# Side-chain replacements in a minibinder against a KTSC domain protein

Target, a KTSC domain-containing protein from Rhodobacterales: MAYHSENGQEFLGLRSRSNGCHQVIYDSALGQRILFDIKDPKANLRAIDEALREGVESRNVLAGLLKALNRRNIDFEYPS

Starting minibinder, 75 residues: GSASARSFTPEEERIVRAAAERLGGRIARLFYRTMRAFRAIAGPSESSRDWFLRELKDVVREFSPNAEEILRELA

In silico complex, binder last:
């Protein structure tokens, strides 16, 4: 799953790791990437996708994403 | 110094705390977590301070319909 912001400068994505965990990808307009680890690999894929769509349409994409994940009780970790 | 995780500077902590107080409630904790994510991107530079304040303002605007009043009061 991959979404570009309205101005095309930012990116949200979702990828699955071989260990079954999911990662949410945020690419900033300046080319910086943050990976958020989602600990529950089976639950909430639809909810994660909904959060990505909400975030990418937000005025501040990263803040909107984290707000949308929080509202859906999707726990995340910053890069390890 | 620590290379991997970035703590807020005392000034950043004060500003984040003040904004969180005005946002209030459950959103205050999310605000802290969000600003820590931005801190992790910025790294430790002088241009990063200006960037941090810009992102803080944007996050307050995302989290509150009364953002401009909140931001004005933080000045």
């Amino acid at each position: 799953m991959a979404y570009h912001s309205e101005n095309g400068q930012e990116f949200l994505g979702l990828r699955s790791r071989s260990n079954g965990c999911h990662q949410v990808i945020y690419d900033s307009a300046l080319g910086q990437r943050i990976l958020f680890d989602i600990k529950d690999p089976k639950a909430n894929l639809r909810a994660i996708d909904e959060a990505l769509r909400e975030g990418v349409e937000s005025r501040n994409v990263l803040a909107g994403l984290l707000k949308a994940l929080n509202r859906r009780n999707i726990d995340f970790e910053y890069p390890s | 110094g620590s290379a991997s995780a970035r703590s807020f500077t005392p000034e950043e902590e004060r500003i984040v705390r003040a904004a969180a107080e005005r946002l209030g409630g459950r959103i205050a904790r999310l605000f802290y977590r969000t600003m820590r994510a931005f801190r992790a991107i910025a790294g430790p530079s002088e241009s990063s301070r200006d960037w941090f304040l810009r992102e803080l303002k944007d996050v307050v605007r995302e989290f509150s319909p009364n953002a401009e009043e909140i931001l004005r009061e933080l000045a």

Binder helices 2 and 3 initially faced a helical stretch of the target bearing L62, A63, L66, K67 and N70, along with nearby strand and loop residues including Q32, I34, F76 and Y78. All structures and binding effects came from model predictions, and none was measured. The starting design was the first baseline.

## L30N

Binder L30, in helix 2, rested against target L66, K67 and N70. Its replacement was predicted to be strongly deleterious. No reliable pose emerged, suggesting that the starting arrangement depended on leucine's nonpolar packing.

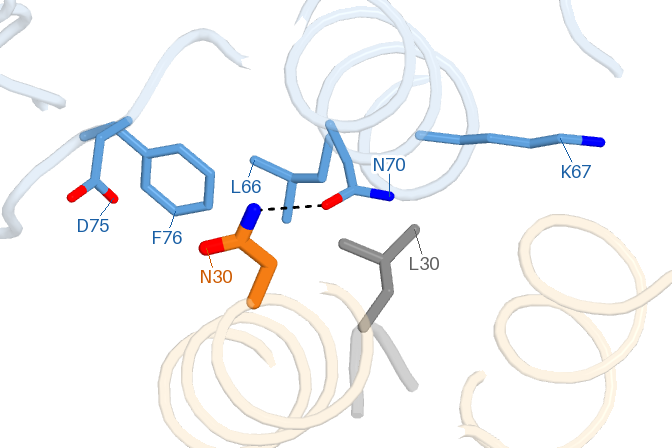
L30N near target L66, K67 and N70, with the old side chain gray, the new one orange and target residues blue. The close-ups each come from a single predicted structure, whose polar contacts are dashed; a bond that most other predictions lack is treated as absent in the text.

## A37S

Binder A37, in helix 2, touched target Y78. The modelled interface deteriorated. Serine only grazed target I34, F36 and Y78, and binder R33 lost its hydrogen bond to Y78. A hydroxyl probably suited these hydrophobic surroundings poorly.

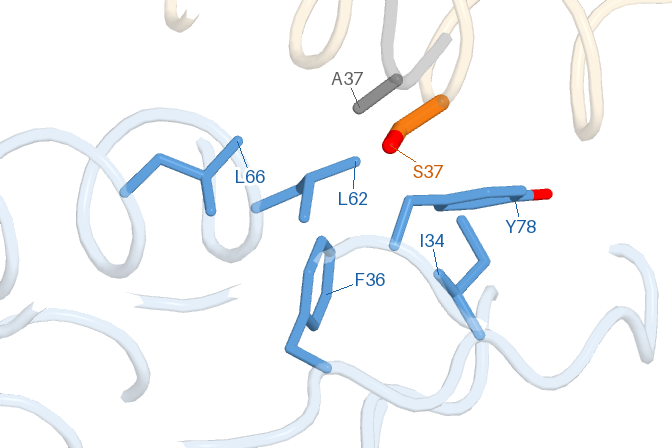
A37S near target I34, F36 and Y78.

## R33E + I41A

In binder helix 2, R33 hydrogen-bonded with target F76 and Y78, while I41 packed against target Q32 and I34. The variant was predicted to bind more weakly. E33 merely brushed Y78, and A41 kept only a backbone hydrogen bond to Q32. Either loss could have been responsible.

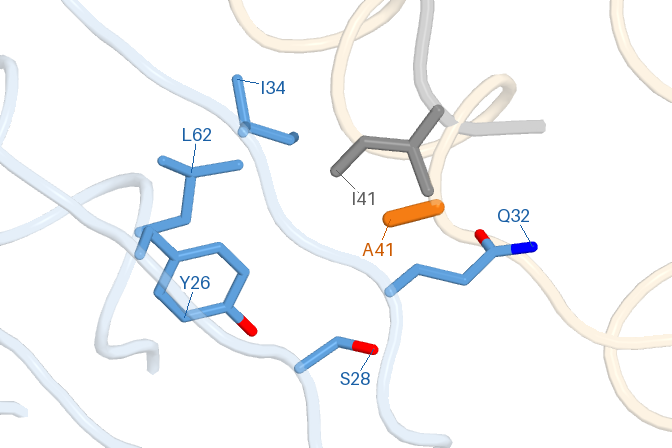
I41A near target Q32 and I34.

## L30N + E62D

L30N was paired with a replacement of E62, in binder helix 3, which contacted target A63, G64 and K67. The pair was computed to be highly unfavorable. No dependable pose was found, as with L30N alone, leaving the effect of E62D unclear.

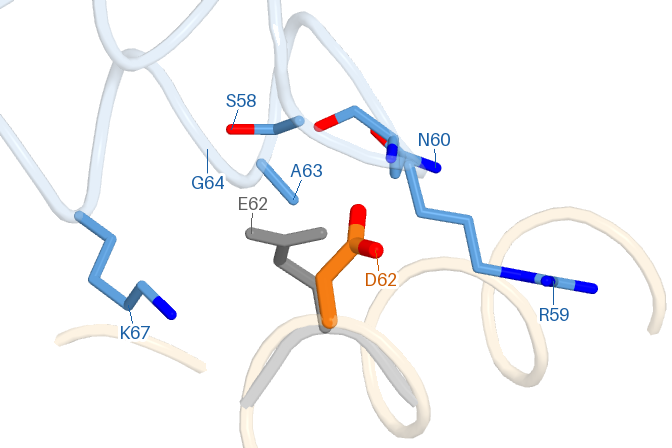
E62D, superposed on the baseline pose, near target A63, G64 and K67.

## R36L + E55R + E62I + F63I

Binder R36 skimmed target Y78. In binder helix 3, E55 hydrogen-bonded to target N60, and E62 and F63 both met target A63 and K67. The set was predicted to weaken binding. I62 packed against N60 and A63, but R55 lost the hydrogen bond and I63 scarcely reached K67, possibly outweighing the new contact.

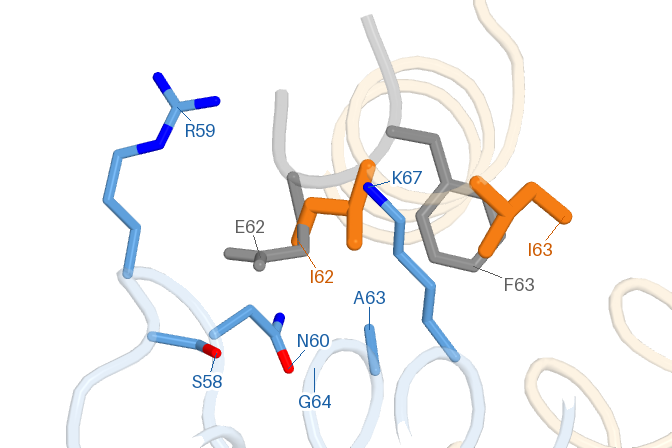
E62I and F63I near target N60, A63 and K67.

## R33F + I41V + D58N + E62L

Binder R33 and I41 held target F76, Y78, Q32 and I34, while binder D58 and E62 lay against target N60 and A63, respectively. Predicted binding was much weaker. Without a credible pose, the cause could not be traced.

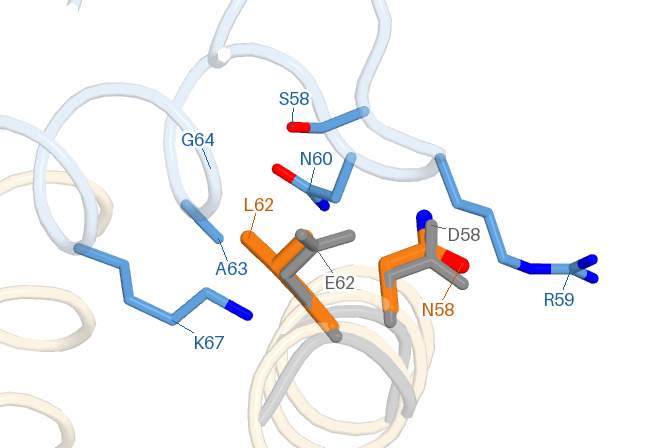
E62L and D58N, superposed on the baseline pose, near target N60, A63 and K67.

## F63M

Binder F63 packed against target A63 and K67. The replacement was predicted to be neutral and was not kept. In a shifted pose, methionine met A63 and L66, while binder I27 gained packing and L30 lost some. These exchanges may have cancelled out.

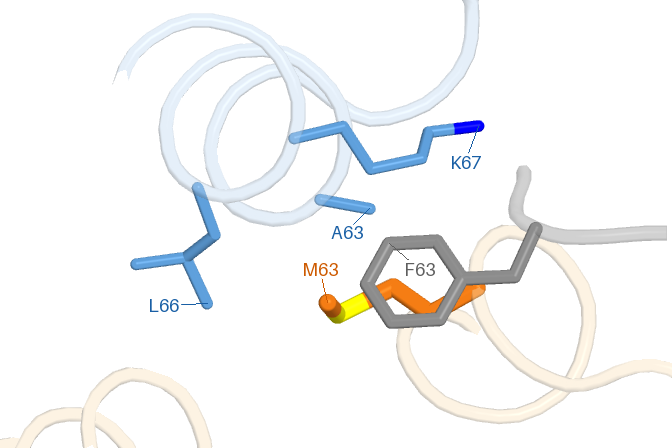
F63M near target A63, L66 and K67.

## A28K + L30E + R61E + I70F

Of these binder residues, only L30 had steady contacts, with target L66, K67 and N70. The outcome was computed to be unfavorable. The pose moved, E30 only skirted N70 and R71, and binder R33 let go of target F76 and Y78. A salt bridge from binder E61 to target R59 apparently did not compensate.

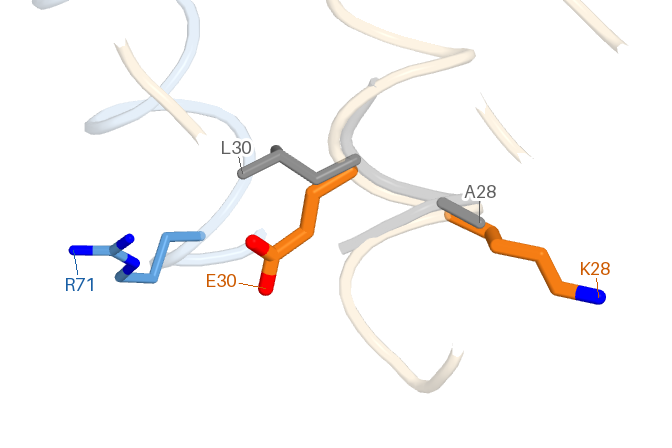
L30E and A28K with target R71, the earlier binder overlaid on the variant's pose.

## E62P

Binder E62 touched target A63 and G64 and made a backbone hydrogen bond to K67. The replacement was predicted to weaken binding severely. The model gave no trustworthy pose, plausibly because proline, lacking a backbone NH, disrupted helix 3.

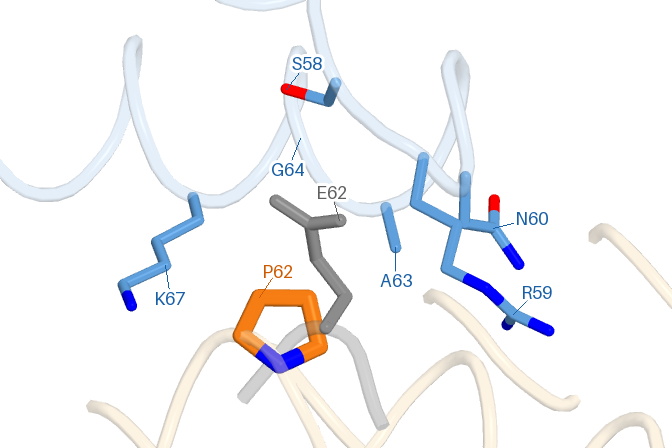
E62P near target A63, G64 and K67.

## L30Q

Binder L30 lay across target L66, K67 and N70. With glutamine there, the modelled interface deteriorated. Only the N70 contact remained, again suggesting that this arrangement preferred a nonpolar side chain beside L66.

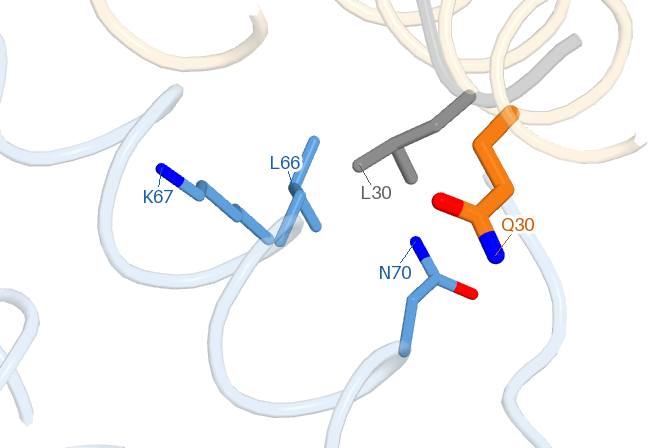
L30Q near target L66, K67 and N70.

## I41Q

Binder I41 nestled against target Q32 and I34. The replacement was predicted to be deleterious. Glutamine retained the backbone hydrogen bond to Q32 but lost the packing, perhaps being too polar to settle against I34.

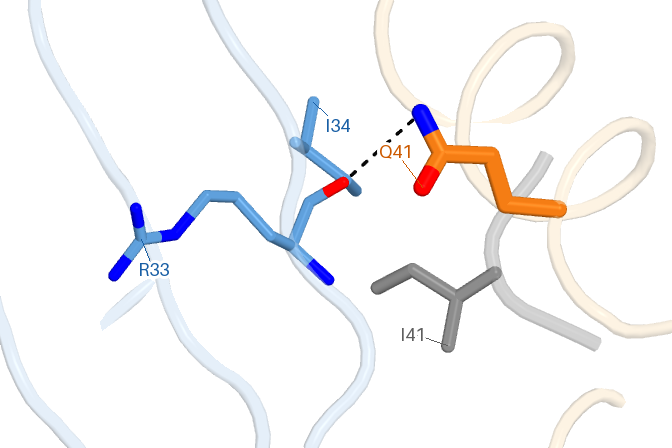
I41Q near target R33 and I34, the earlier binder overlaid on the variant's pose.

## R33E + E62D

Binder R33 engaged target F76 and Y78, and binder E62 engaged target A63, G64 and K67. Weaker binding was predicted. D62 formed a salt bridge with K67, but E33 hardly reached Y78, and binder V59 and F63 left target A63. The losses probably outweighed the added charge pairing.

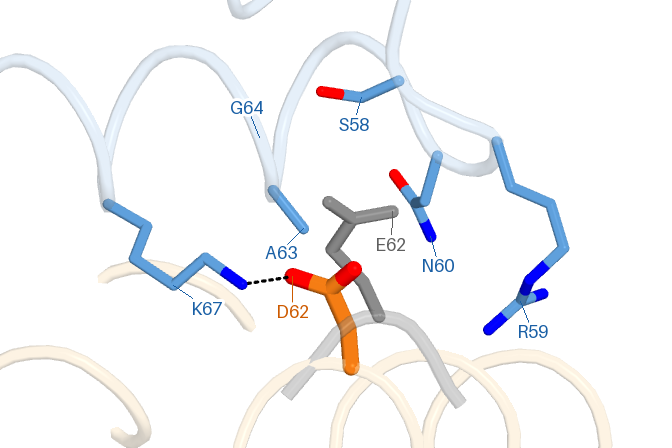
E62D near target A63, G64 and K67.

## A37I + I41A

Binder A37 touched target Y78, and binder I41 touched target Q32 and I34. The pair was predicted to be strongly beneficial and became the baseline. I37 reached F36 as well as Y78, while A41 still met I34 and kept the backbone bond to Q32. Isoleucine may have filled hydrophobic space while alanine, one helical turn away, made room, although neither replacement was tested alone.

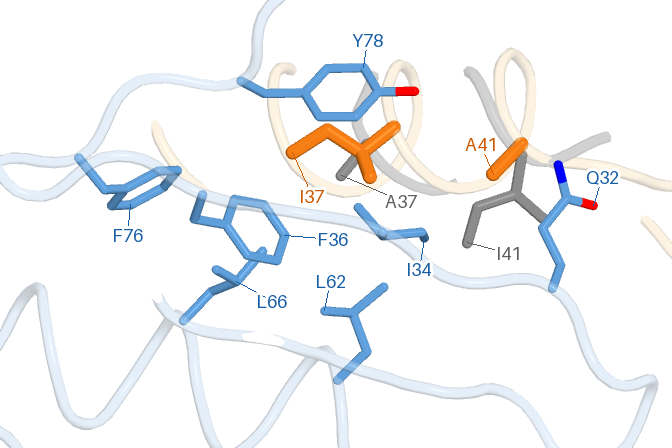
A37I and I41A near target Q32, I34, F36 and Y78.

## R33Q + F38L + E46G + E62D

Binder R33 bonded to the target F76 backbone, binder F38 packed against target L62, and binder loop residue E46 grazed target L30. Binder E62 now had a hydrogen bond to target S58 and a salt bridge to K67. The variant was predicted to bind far more weakly. L38 still met L62, but Q33 lost the hydrogen bond and D62 almost lost touch with the target. Those missing polar contacts were plausible causes.

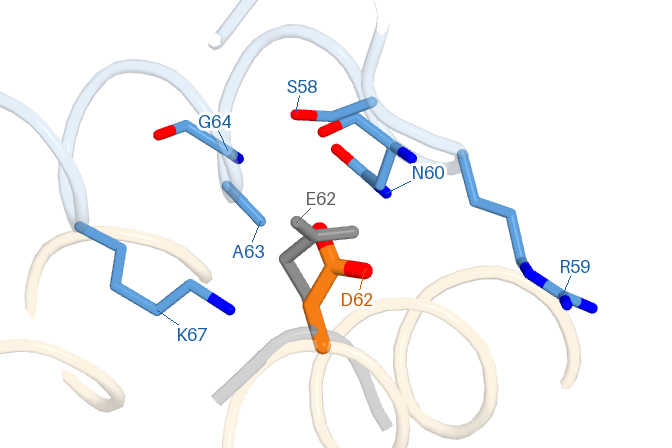
E62D near target S58, A63 and K67.

## A28G + L30N + R33E + F38L

In binder helix 2, A28 had no steady contact, L30 touched target L66, K67, N70 and F76, R33 held F76, and F38 met target L62. The modelled interface improved, and all four replacements entered the baseline.

The pose shifted. N30 hydrogen-bonded to target N70 and the backbones of I74 and F76, while E33 bonded to the Y78 backbone despite lying near the like charge of E77. L38 spread across target L62, A63 and L66, and binder R26 gained a salt bridge to target D75. Variants with L30N or R33E had fared poorly before, so the new pose may have supplied the partners these polar groups needed. No single replacement could be credited.

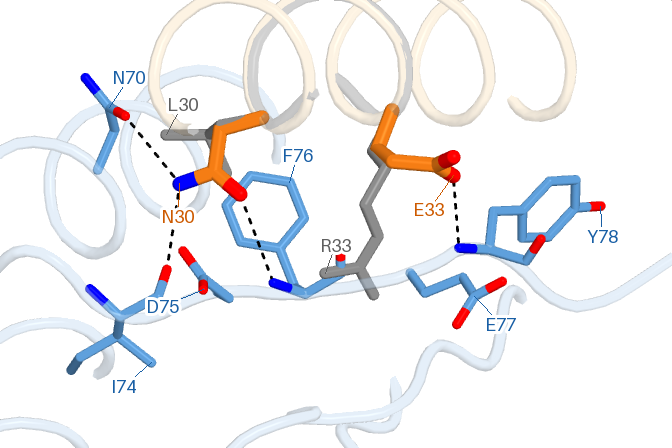
L30N and R33E near target N70, I74, F76, E77 and Y78, the earlier binder overlaid on the variant's pose.

## E62S

Binder E62 now packed against target K67 and formed a salt bridge with R71. The replacement was predicted to strengthen binding and was kept. Serine preserved the K67 contact but gave up the salt bridge, so the contacts did not explain the gain.

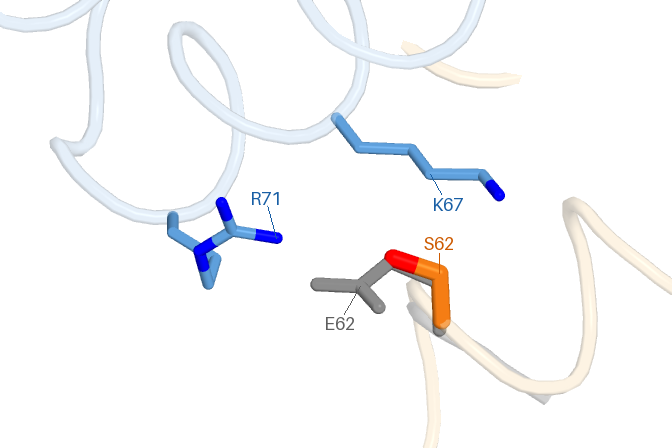
E62S near target K67 and R71.

## The resulting design and the target's preferences

The best design carried A28G + L30N + R33E + A37I + F38L + A41 in place of I41, together with E62S. Its interface was modelled with confidence, and it was predicted to bind much more tightly than the start.

Final sequence: GSASARSFTPEEERIVRAAAERLGGRIGRNFYETMRILRAAAGPSESSRDWFLRELKDVVRSFSPNAEEILRELA

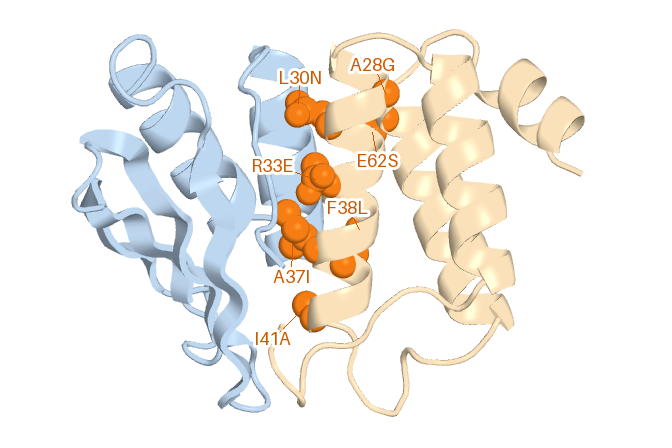
The final complex, with the target pale blue, the binder pale orange and side chains differing from the start as orange spheres.

The predictions favored a hydrophobic center on binder helix 2, with I37 against target F36, L62, L66, F76 and Y78, L38 against the target helix, and a small A41 beside target I34. Polar groups lined the target loop: binder N30, E33 and R36 bonded to its backbone, and binder R26 paired with target D75. On binder helix 3, D58, a small S62 and F63 surrounded target K67.

The predictions argued against serine at binder position 37, glutamine at 41 and proline at 62. Positions 30 and 33 appeared to depend on context: leucine and arginine suited the starting pose, whereas asparagine and glutamate were favored only alongside other replacements, in a pose that let them reach the target's loop backbone.